# Side-chain changes in a minibinder against a Pseudomonas DUF1834 family protein

Target, a DUF1834 family protein from Pseudomonas: MNELTADQVLAGLKTWAVQVFELAGMKVETALHGGRFTPTDLERYSTSTTACRLALEGLKFETNGKGQLIVTAHAVVVALAGDMGKGGNRASNVLKVTAALQAALPGSRCGLALMDSINAKDMRAANLYHAELDKKGTAAWVLTWPVKFEHPRVQ

Starting minibinder, 91 residues: GEEDEEEDKDLSPEQREPIKPMLKSLNKRMKDLIKKKGVDSPELKDQFKLFQKLYKKNPASAKLLRMGLELLNEMQEYAAEQAAKKKKKKN

Predicted complex (target, then binder):
């Protein structure tokens, strides 16, 4: 069975990310995020620790020529980190989070359940600057990549 | 083959840096699963032997990292199934 719901995809991505961080020797507070990331959400997530929040955005459903229901979306990770010890390293700390994921993503299906493997050229990473995060001493980076999977038909 | 090298070309040096220590951790984790958690499936053991052969050839291969992550997941699922069966025997 190759069909997946969006919730199952997101749960699978979280499980996979936790394992990546464990293999990299990193302590990363990893959780799912519902809905779109807002500045208020990012402010609430910012901590003195390193964190990773995952969501799916932009779900589009279409039927292909075989009658299969296909979903396309973007996986979105917001990585957050603060300074560790004496000053100035939060940008390096947050980039270690995104780098670990970026190393493991190309060619991956994060399990047999994903329809398409991820192409490295389709990953995007960007600094997410917000004054509220900067005031709290938190660096944030966003990492996105496309996902595509066959969805069960609704009963 | 030729397709293997093309996947690795899209990674920056920063993205490649964690691969070697992650592969080392993968090798150790899978070895422990076989020795300590009862992963005795001949098929999984054969896949691990292939992983180790490829790891020896290229200890920083991004493709091998992805293969190893999938294999580790399969081993963990197998170990969980075996542990559940042993709990039923005790009860």
């Amino acid at each position: 069975m190759n069909e997946l719901t969006a919730d199952q995809v997101l749960a699978g991505l979280k499980t996979w990310a936790v394992q990546v961080f464990e293999l990299a020797g990193m302590k990363v507070e990893t959780a799912l995020h519902g809905g779109r990331f807002t500045p208020t959400d990012l402010e609430r997530y910012s901590t003195s620790t390193t964190a990773c929040r995952l969501a799916l955005e932009g779900l589009k459903f279409e039927t292909n020529g075989k009658g299969q229901l296909i979903v396309t979306a973007h996986a979105v990770v917001v990585a957050l980190a603060g300074d560790m010890g004496k000053g100035g390293n939060r940008a390096s700390n947050v980039l270690k989070v995104t780098a670990a994921l970026q190393a493991a993503l190309p060619g991956s299906r994060c399990g047999l359940a994903l329809m398409d493997s991820i192409n490295a050229k389709d990953m995007r990473a960007a600094n997410l600057y917000h004054a509220e995060l900067d005031k709290k001493g938190t660096a944030a980076w966003v990492l996105t990549w496309p996902v595509k999977f066959e969805h069960p038909r609704v009963q | 083959g030729e397709e293997d090298e093309e996947e690795d070309k899209d990674l920056s040096p920063e993205q490649r840096e964690p691969i070697k220590p992650m592969l080392k951790s993968l090798n150790k984790r899978m070895k422990d699963l076989i020795k300590k958690k009862g992963v005795d499936s001949p098929e999984l053991k054969d896949q691990f032997k292939l992983f180790q052969k490829l790891y020896k050839k290229n200890p920083a291969s991004a493709k091998l990292l992805r293969m190893g992550l999938e294999l580790l997941n399969e081993m963990q699922e197998y170990a969980a199934e075996q542990a559940a069966k042993k709990k039923k025997k005790k009860n």

The site on the target was largely helical, with Gln19 to Ala24 on one side and Ala100, Ala103, Ala104 and the loop residue Pro106 on the other. From helix 2 of the starting binder, Pro18 lay against target Ala100, while Met22, Ser25, Leu26 and Arg29 gathered around target Leu23. From binder helix 4, Leu65, Arg66 and Leu69 covered the target from Ala103 to Pro106, and Leu72 and Gln76 met target Gln19.

All structures and outcomes here were computed, and none was tested experimentally. Each variant was built on, and compared with, the best design up to that point, called the incumbent.

## P18Y+S25M

Once P18Y+S25M was introduced, the predicted interaction with the target was undermined. In binder helix 2, Pro18 had rested on target Ala100, and Ser25 had touched target Leu23 and hydrogen-bonded to its backbone. The variant could not be placed reliably on the target. Tyrosine may have been too bulky, and methionine lacks the serine hydroxyl, but the two effects were not separable.

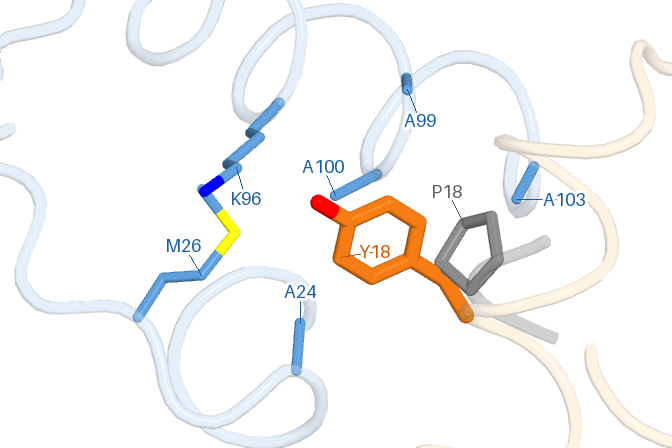
P18Y near target Lys96, Ala99, Ala100 and Ala103, with the old side chain gray, the new one orange and target residues blue. Each close-up shows one of several predicted models, with close polar atoms joined by dashes; the description keeps to bonds found in a majority of the models.

## L65I+L69F

For L65I+L69F, the predicted outcome was a loss of affinity. Binder Leu65 and Leu69, in helix 4, had packed against target Ala103 and Ala104, respectively, and no dependable binding geometry emerged after their replacement. Both new residues were hydrophobic, so shape was the likelier problem: isoleucine branches next to the backbone, and phenylalanine carries a rigid ring.

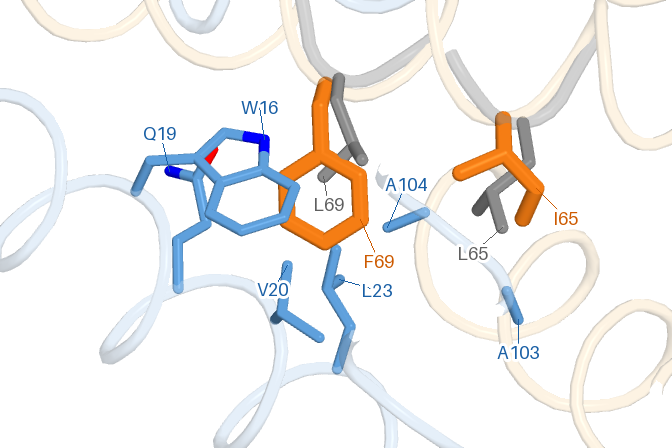
L65I+L69F, laid onto the incumbent's pose, near target Gln19, Leu23, Ala103 and Ala104.

## E7H+P18W

The modelled affinity of E7H+P18W was lower than that of the incumbent, and its position on the target was uncertain. Binder Glu7, in helix 1, had made no lasting contact, whereas Pro18 had sat on target Ala100. Crowding by tryptophan was therefore the more plausible cause, in line with the tyrosine variant, although E7H was not tested alone.

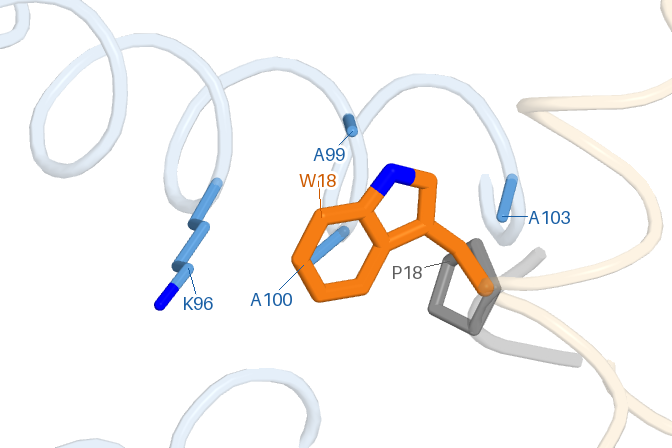
P18W near target Lys96, Ala99, Ala100 and Ala103.

## L11M+R29T

Given L11M+R29T, the binder was expected to bind the target less well. Binder Leu11 lay in a loop without steady target contact, but Arg29, in helix 2, had formed a salt bridge with target Glu22 and leaned on Leu23. No reliable complex was obtained. Short, uncharged threonine cannot form that salt bridge, which may have contributed to the loss.

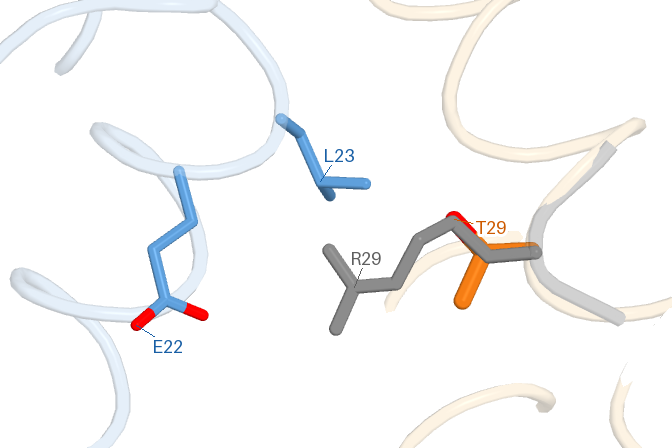
R29T near target Glu22 and Leu23.

## R29Q+L65F

As a variant of the incumbent, R29Q+L65F was predicted to be a weaker binder, and its placement was again unresolved. Glutamine retained some length at binder position 29 but no charge to pair with target Glu22. Phenylalanine added bulk where binder Leu65 had fitted against target Ala103. Either could have been responsible, and the starting design remained the incumbent.

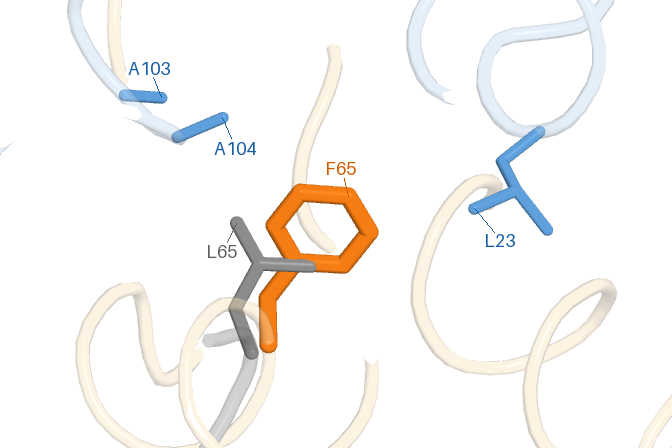
L65F near target Leu23, Ala103 and Ala104.

## E14D+P18A

In the presence of E14D+P18A, predicted binding was greatly enhanced. Both positions lay in binder helix 2. Asp14, like the glutamate before it, only grazed target Leu95 and Ala99, and Ala18 took over the proline's contact with target Ala100. These nearly identical contacts did not explain the gain. Alanine is small and, unlike proline, can donate a helical backbone hydrogen bond, so it may have seated the helix better, but a contribution from Asp14 could not be excluded.

This variant became the incumbent. In its model, binder Gln15 lay on target Ala99 and Gln102, and Ile19 on Ala103. Binder Leu65 now met target Ala104 and Arg66 met Gly107, while Leu69, Leu72 and Gln76 made only marginal contact.

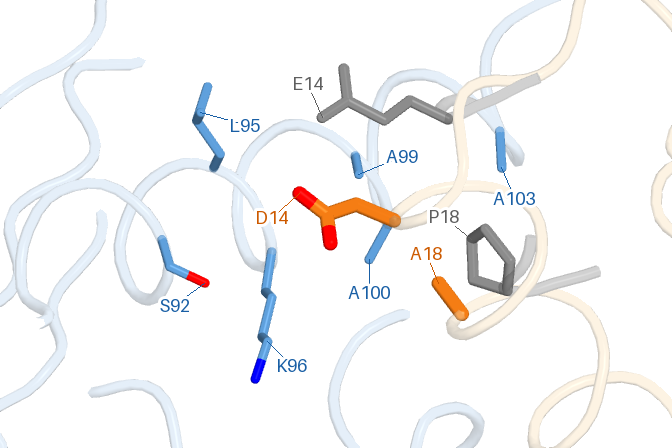
E14D+P18A near target Leu95, Lys96, Ala99 and Ala100.

## A18R+R66H

Once A18R+R66H was made, the computed interaction was severely weakened. Binder Arg18 lay on target Ala99 instead of Ala100. In helix 4, where Arg66 had touched target Gly107, His66 spread over Ala104, Pro106, Gly107 and Ser108 and hydrogen-bonded to the Pro106 backbone.

Helix 2, however, lost the packing of binder Gln15 on target Ala99 and of Ile19 on Ala103, along with the hydrogen bond from Ser25 to the target Leu23 backbone. The long arginine may have displaced this helix. Whichever change was responsible, broader contact with the target loop did not compensate.

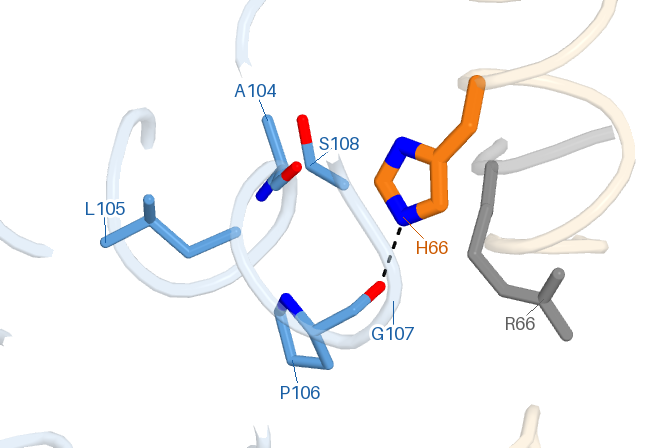
R66H near target Ala104, Pro106, Gly107 and Ser108.

## M22K+R66Y

The predicted outcome of M22K+R66Y was a large loss of affinity, with no well-defined binding mode. Binder Met22, in helix 2, had covered target Leu23 and Ala24, and lysine would bring a charge onto this nonpolar patch. Tyrosine, meanwhile, replaced the flexible, cationic binder Arg66 beside target Gly107 with a neutral ring. Both were plausible liabilities.

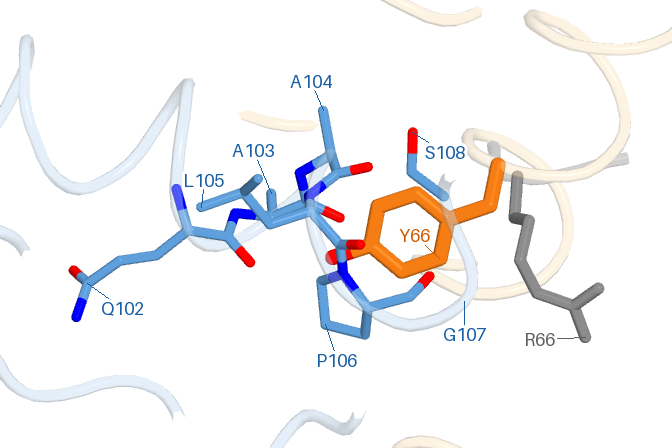
R66Y, laid onto the incumbent's pose, near target Ala104, Pro106, Gly107 and Ser108.

## P21F+L69D

Compared with the incumbent, P21F+L69D seemed to have lower affinity in the prediction. In binder helix 2, Phe21 packed on target Ala24 as proline had, so the ring found no additional partner. Binder Leu69 had brushed target Leu23 and Ala104, whereas Asp69 held no stable contact. A carboxylate probably suited these nonpolar neighbours poorly, though the phenylalanine may also have mattered.

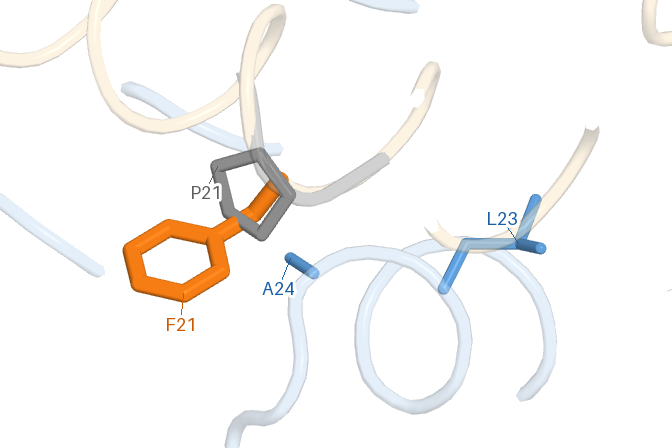
P21F near target Leu23 and Ala24.

## R66Y+Q76R

If given R66Y+Q76R, the binder was predicted to bind far worse. Both changes fell in helix 4, where Arg66 had rested on target Gly107 and Gln76 had scarcely reached target Gln19. The new complex was too uncertain to interpret. Tyr66 had now accompanied a large loss with different partner changes, suggesting that a ring was unwelcome beside the target loop.

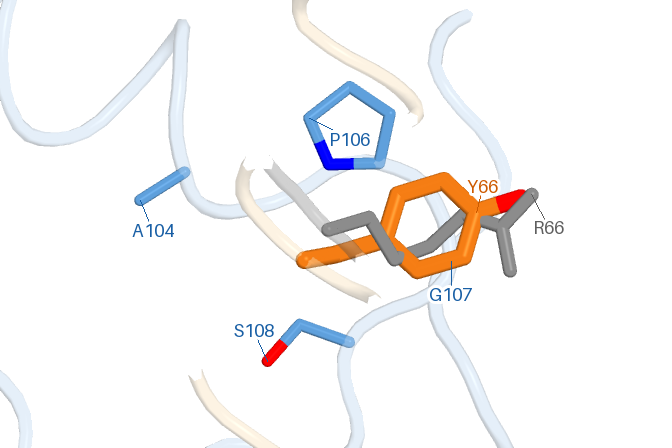
R66Y near target Ala104, Pro106, Gly107 and Ser108.

## Q15F+L72S

Q15F+L72S was modelled as a much weaker binder than the incumbent and lacked a trustworthy pose. Binder Gln15, in helix 2, had packed against target Ala99 and Gln102, while Leu72, in helix 4, had lightly touched target Gln19. Phenylalanine removed an amide suited to a polar neighbour, and serine removed hydrophobic bulk and is less favourable in a helix. Their shares of the loss were unknown.

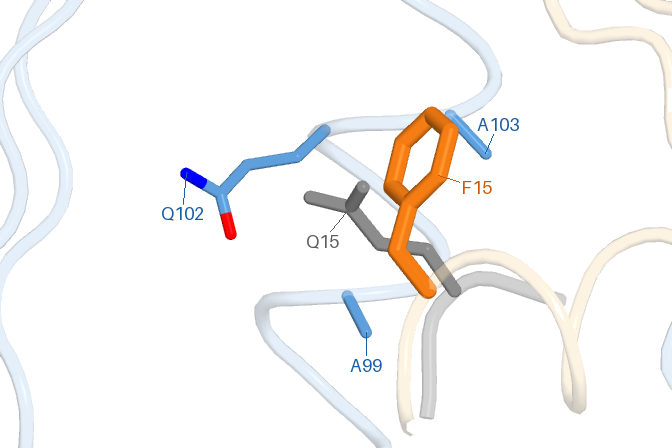
Q15F near target Ala99, Gln102 and Ala103.

## D14F+L65I

With D14F+L65I present, computed binding appeared sharply diminished. Binder Phe14 packed on target Leu95, which aspartate had only skimmed, and Ile65 kept the leucine's contact with target Ala104. The contacts thus offered no clear explanation. Isoleucine at position 65 had also accompanied an earlier loss, and the added hydrophobic contact at position 14 did not secure a better design.

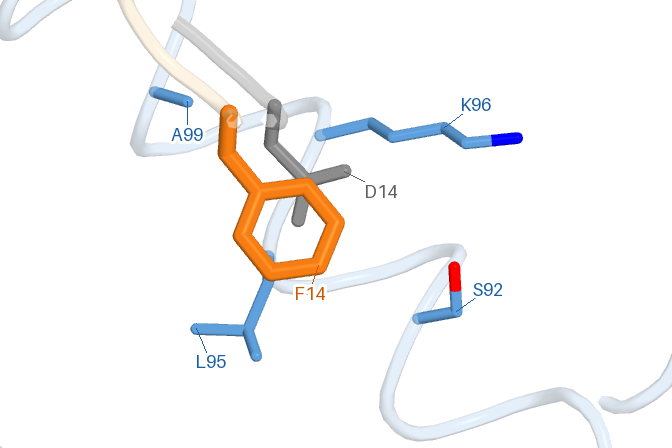
D14F near target Ser92, Leu95, Lys96 and Ala99.

## A18Q+P21M

Once A18Q+P21M was introduced, the predicted interaction was heavily undermined, and the binder had no settled position. Binder Ala18 and Pro21, about a turn apart in helix 2, had contacted target Ala100 and Ala24, respectively. Both replacements were longer. The result was consistent with limited room opposite target Ala100, although Met21 could have contributed.

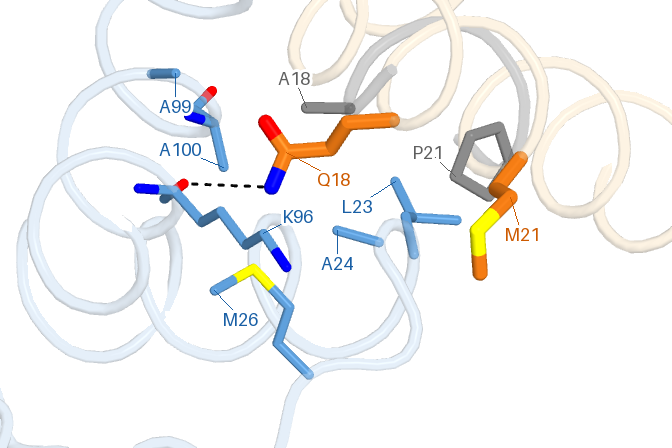
A18Q+P21M near target Leu23, Ala24, Ala99 and Ala100.

## R29Y+L65Q

For R29Y+L65Q, the computation indicated a large loss of affinity and gave no credible arrangement of the two chains. Binder Arg29 had packed on target Leu23, and Leu65 on target Ala104. Tyrosine removed the positive charge near target Glu22, while glutamine put a polar amide against an alanine methyl group. Every replacement tried at either position had accompanied a loss, though always with a second change.

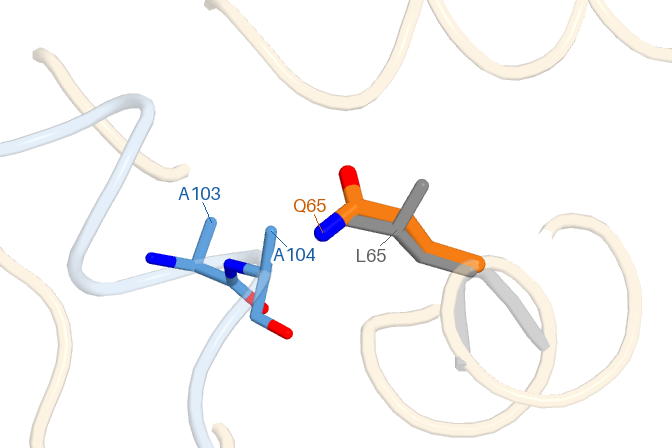
L65Q, laid onto the incumbent's pose, near target Ala103 and Ala104.

## P21Q+R66K

The predicted affinity of P21Q+R66K was higher than that of the incumbent. Binder Gln21 kept the contact with target Ala24, and Lys66 kept the contact with target Gly107, so neither revealed the source of the gain. Lysine preserved a flexible positive side chain, unlike the rings tried there. Glutamine may have regularized helix 2, but proline removal was not sufficient in the Phe21 and Met21 variants.

Both changes were carried forward. In the new incumbent, binder Gln15 hydrogen-bonded to target Gln102, Met22 reached Val20 as well as Leu23 and Ala24, and Leu65 spanned Ala103 and Ala104.

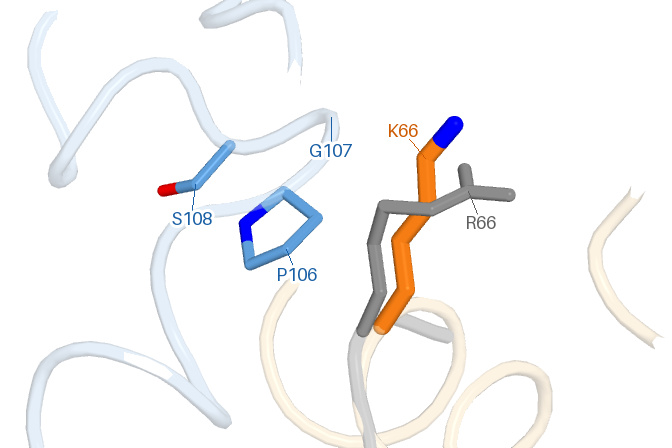
R66K near target Pro106, Gly107 and Ser108.

## M22A+S25T

Given M22A+S25T, the binder was expected to bind far less well. Binder Ala22 retained contact with target Leu23 but no longer reached Val20 or Ala24. Thr25 reproduced the serine's packing on target Leu23 and its hydrogen bond to that backbone. Binder Leu69 gained contacts with target Gln19 and Leu23, while Leu65 left Ala103. Loss of the methionine's nonpolar reach was the likelier cause, although threonine's extra methyl group was not tested separately.

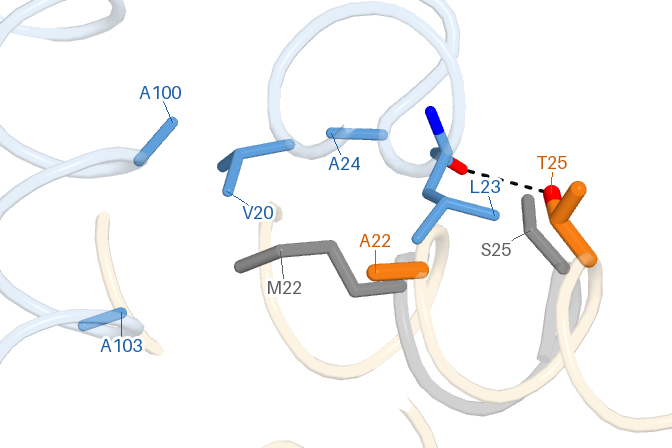
M22A+S25T near target Val20, Leu23 and Ala24.

## A18I+Q21R

As a variant of the incumbent, A18I+Q21R was a weaker binder in the prediction. Binder Ile18 extended beyond target Ala100 to Lys96 and Ala99, and Arg21 stayed on target Ala24. However, the hydrogen bond between binder Gln15 and target Gln102 disappeared. The branched isoleucine may have nudged helix 2 out of place, and Arg21 also brought an additional positive charge.

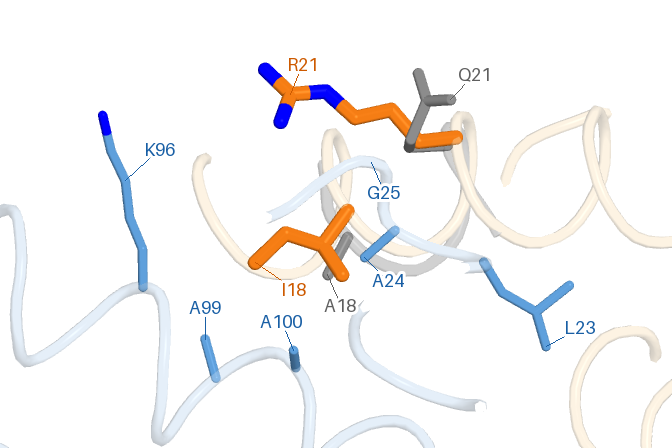
A18I+Q21R near target Ala24, Lys96, Ala99 and Ala100.

## Q21N+M22A

In the presence of Q21N+M22A, modelled binding was greatly diminished. Binder Asn21 still touched target Ala24, but Ala22 again reached only target Leu23. Binder Lys66 gained a hydrogen bond to the target Pro106 backbone, and Leu69 packed on target Trp16 and Gln19. Against this, binder Gln15 lost its bond to target Gln102, and Leu65 lost Ala103. The similar losses in both Ala22 variants suggested that Met22 helped set how the two helices sat on the target.

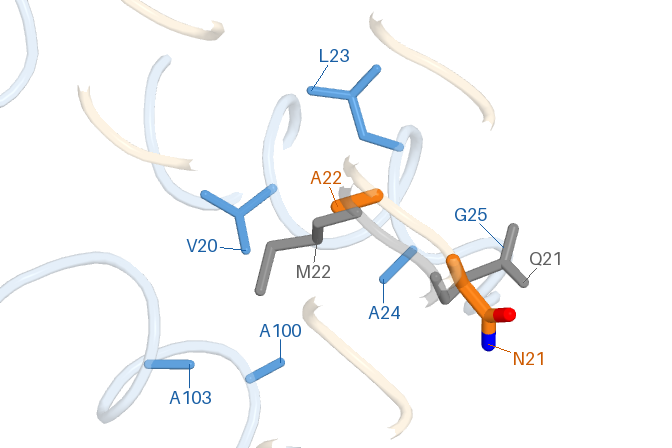
Q21N+M22A near target Val20, Leu23 and Ala24.

## What the target wants from a binder

The best design overall was E14D+P18A+P21Q+R66K, which was predicted to bind far better than the starting design and had a confidently modelled interface.

Final sequence: GEEDEEEDKDLSPDQREAIKQMLKSLNKRMKDLIKKKGVDSPELKDQFKLFQKLYKKNPASAKLLKMGLELLNEMQEYAAEQAAKKKKKKN

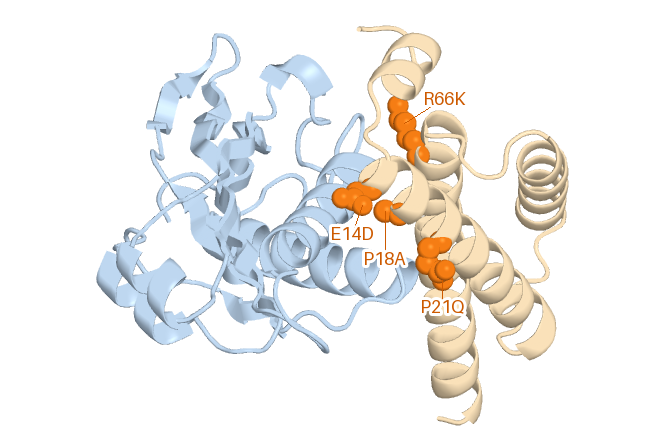
The final complex, with the target pale blue, the binder pale orange and side chains that differ from the start as orange spheres.

Because the changes came in pairs, preferences at individual positions remained inferences. In binder helix 2, the predictions favoured a long nonpolar Met22 across target Val20, Leu23 and Ala24, and a small Ala18 opposite target Ala100. Binder Ile19 packed on target Ala103, and Leu26 on Leu23. Polar side chains complemented this packing: binder Gln15 hydrogen-bonded to target Gln102, Ser25 did so to the Leu23 backbone, and Arg29 formed a salt bridge with Glu22. Binder Gln21 rested on target Ala24, and Asp14 was retained at the margin.

In helix 4, the predictions favoured leucines, with Leu65 on target Ala103 and Ala104, Leu69 on Ala104 and Leu72 on Leu23, together with a flexible, positive Lys66 beside target Gly107.

They disfavoured large residues at binder position 18, a shortened or charged residue at 22, loss of the positive charge at 29, rings at 66, and replacement of the leucines at 65, 69 and 72. Additional local contacts often accompanied weaker predicted binding, so the models favoured side chains that fitted this alanine-rich surface while preserving the contacts along helix 2.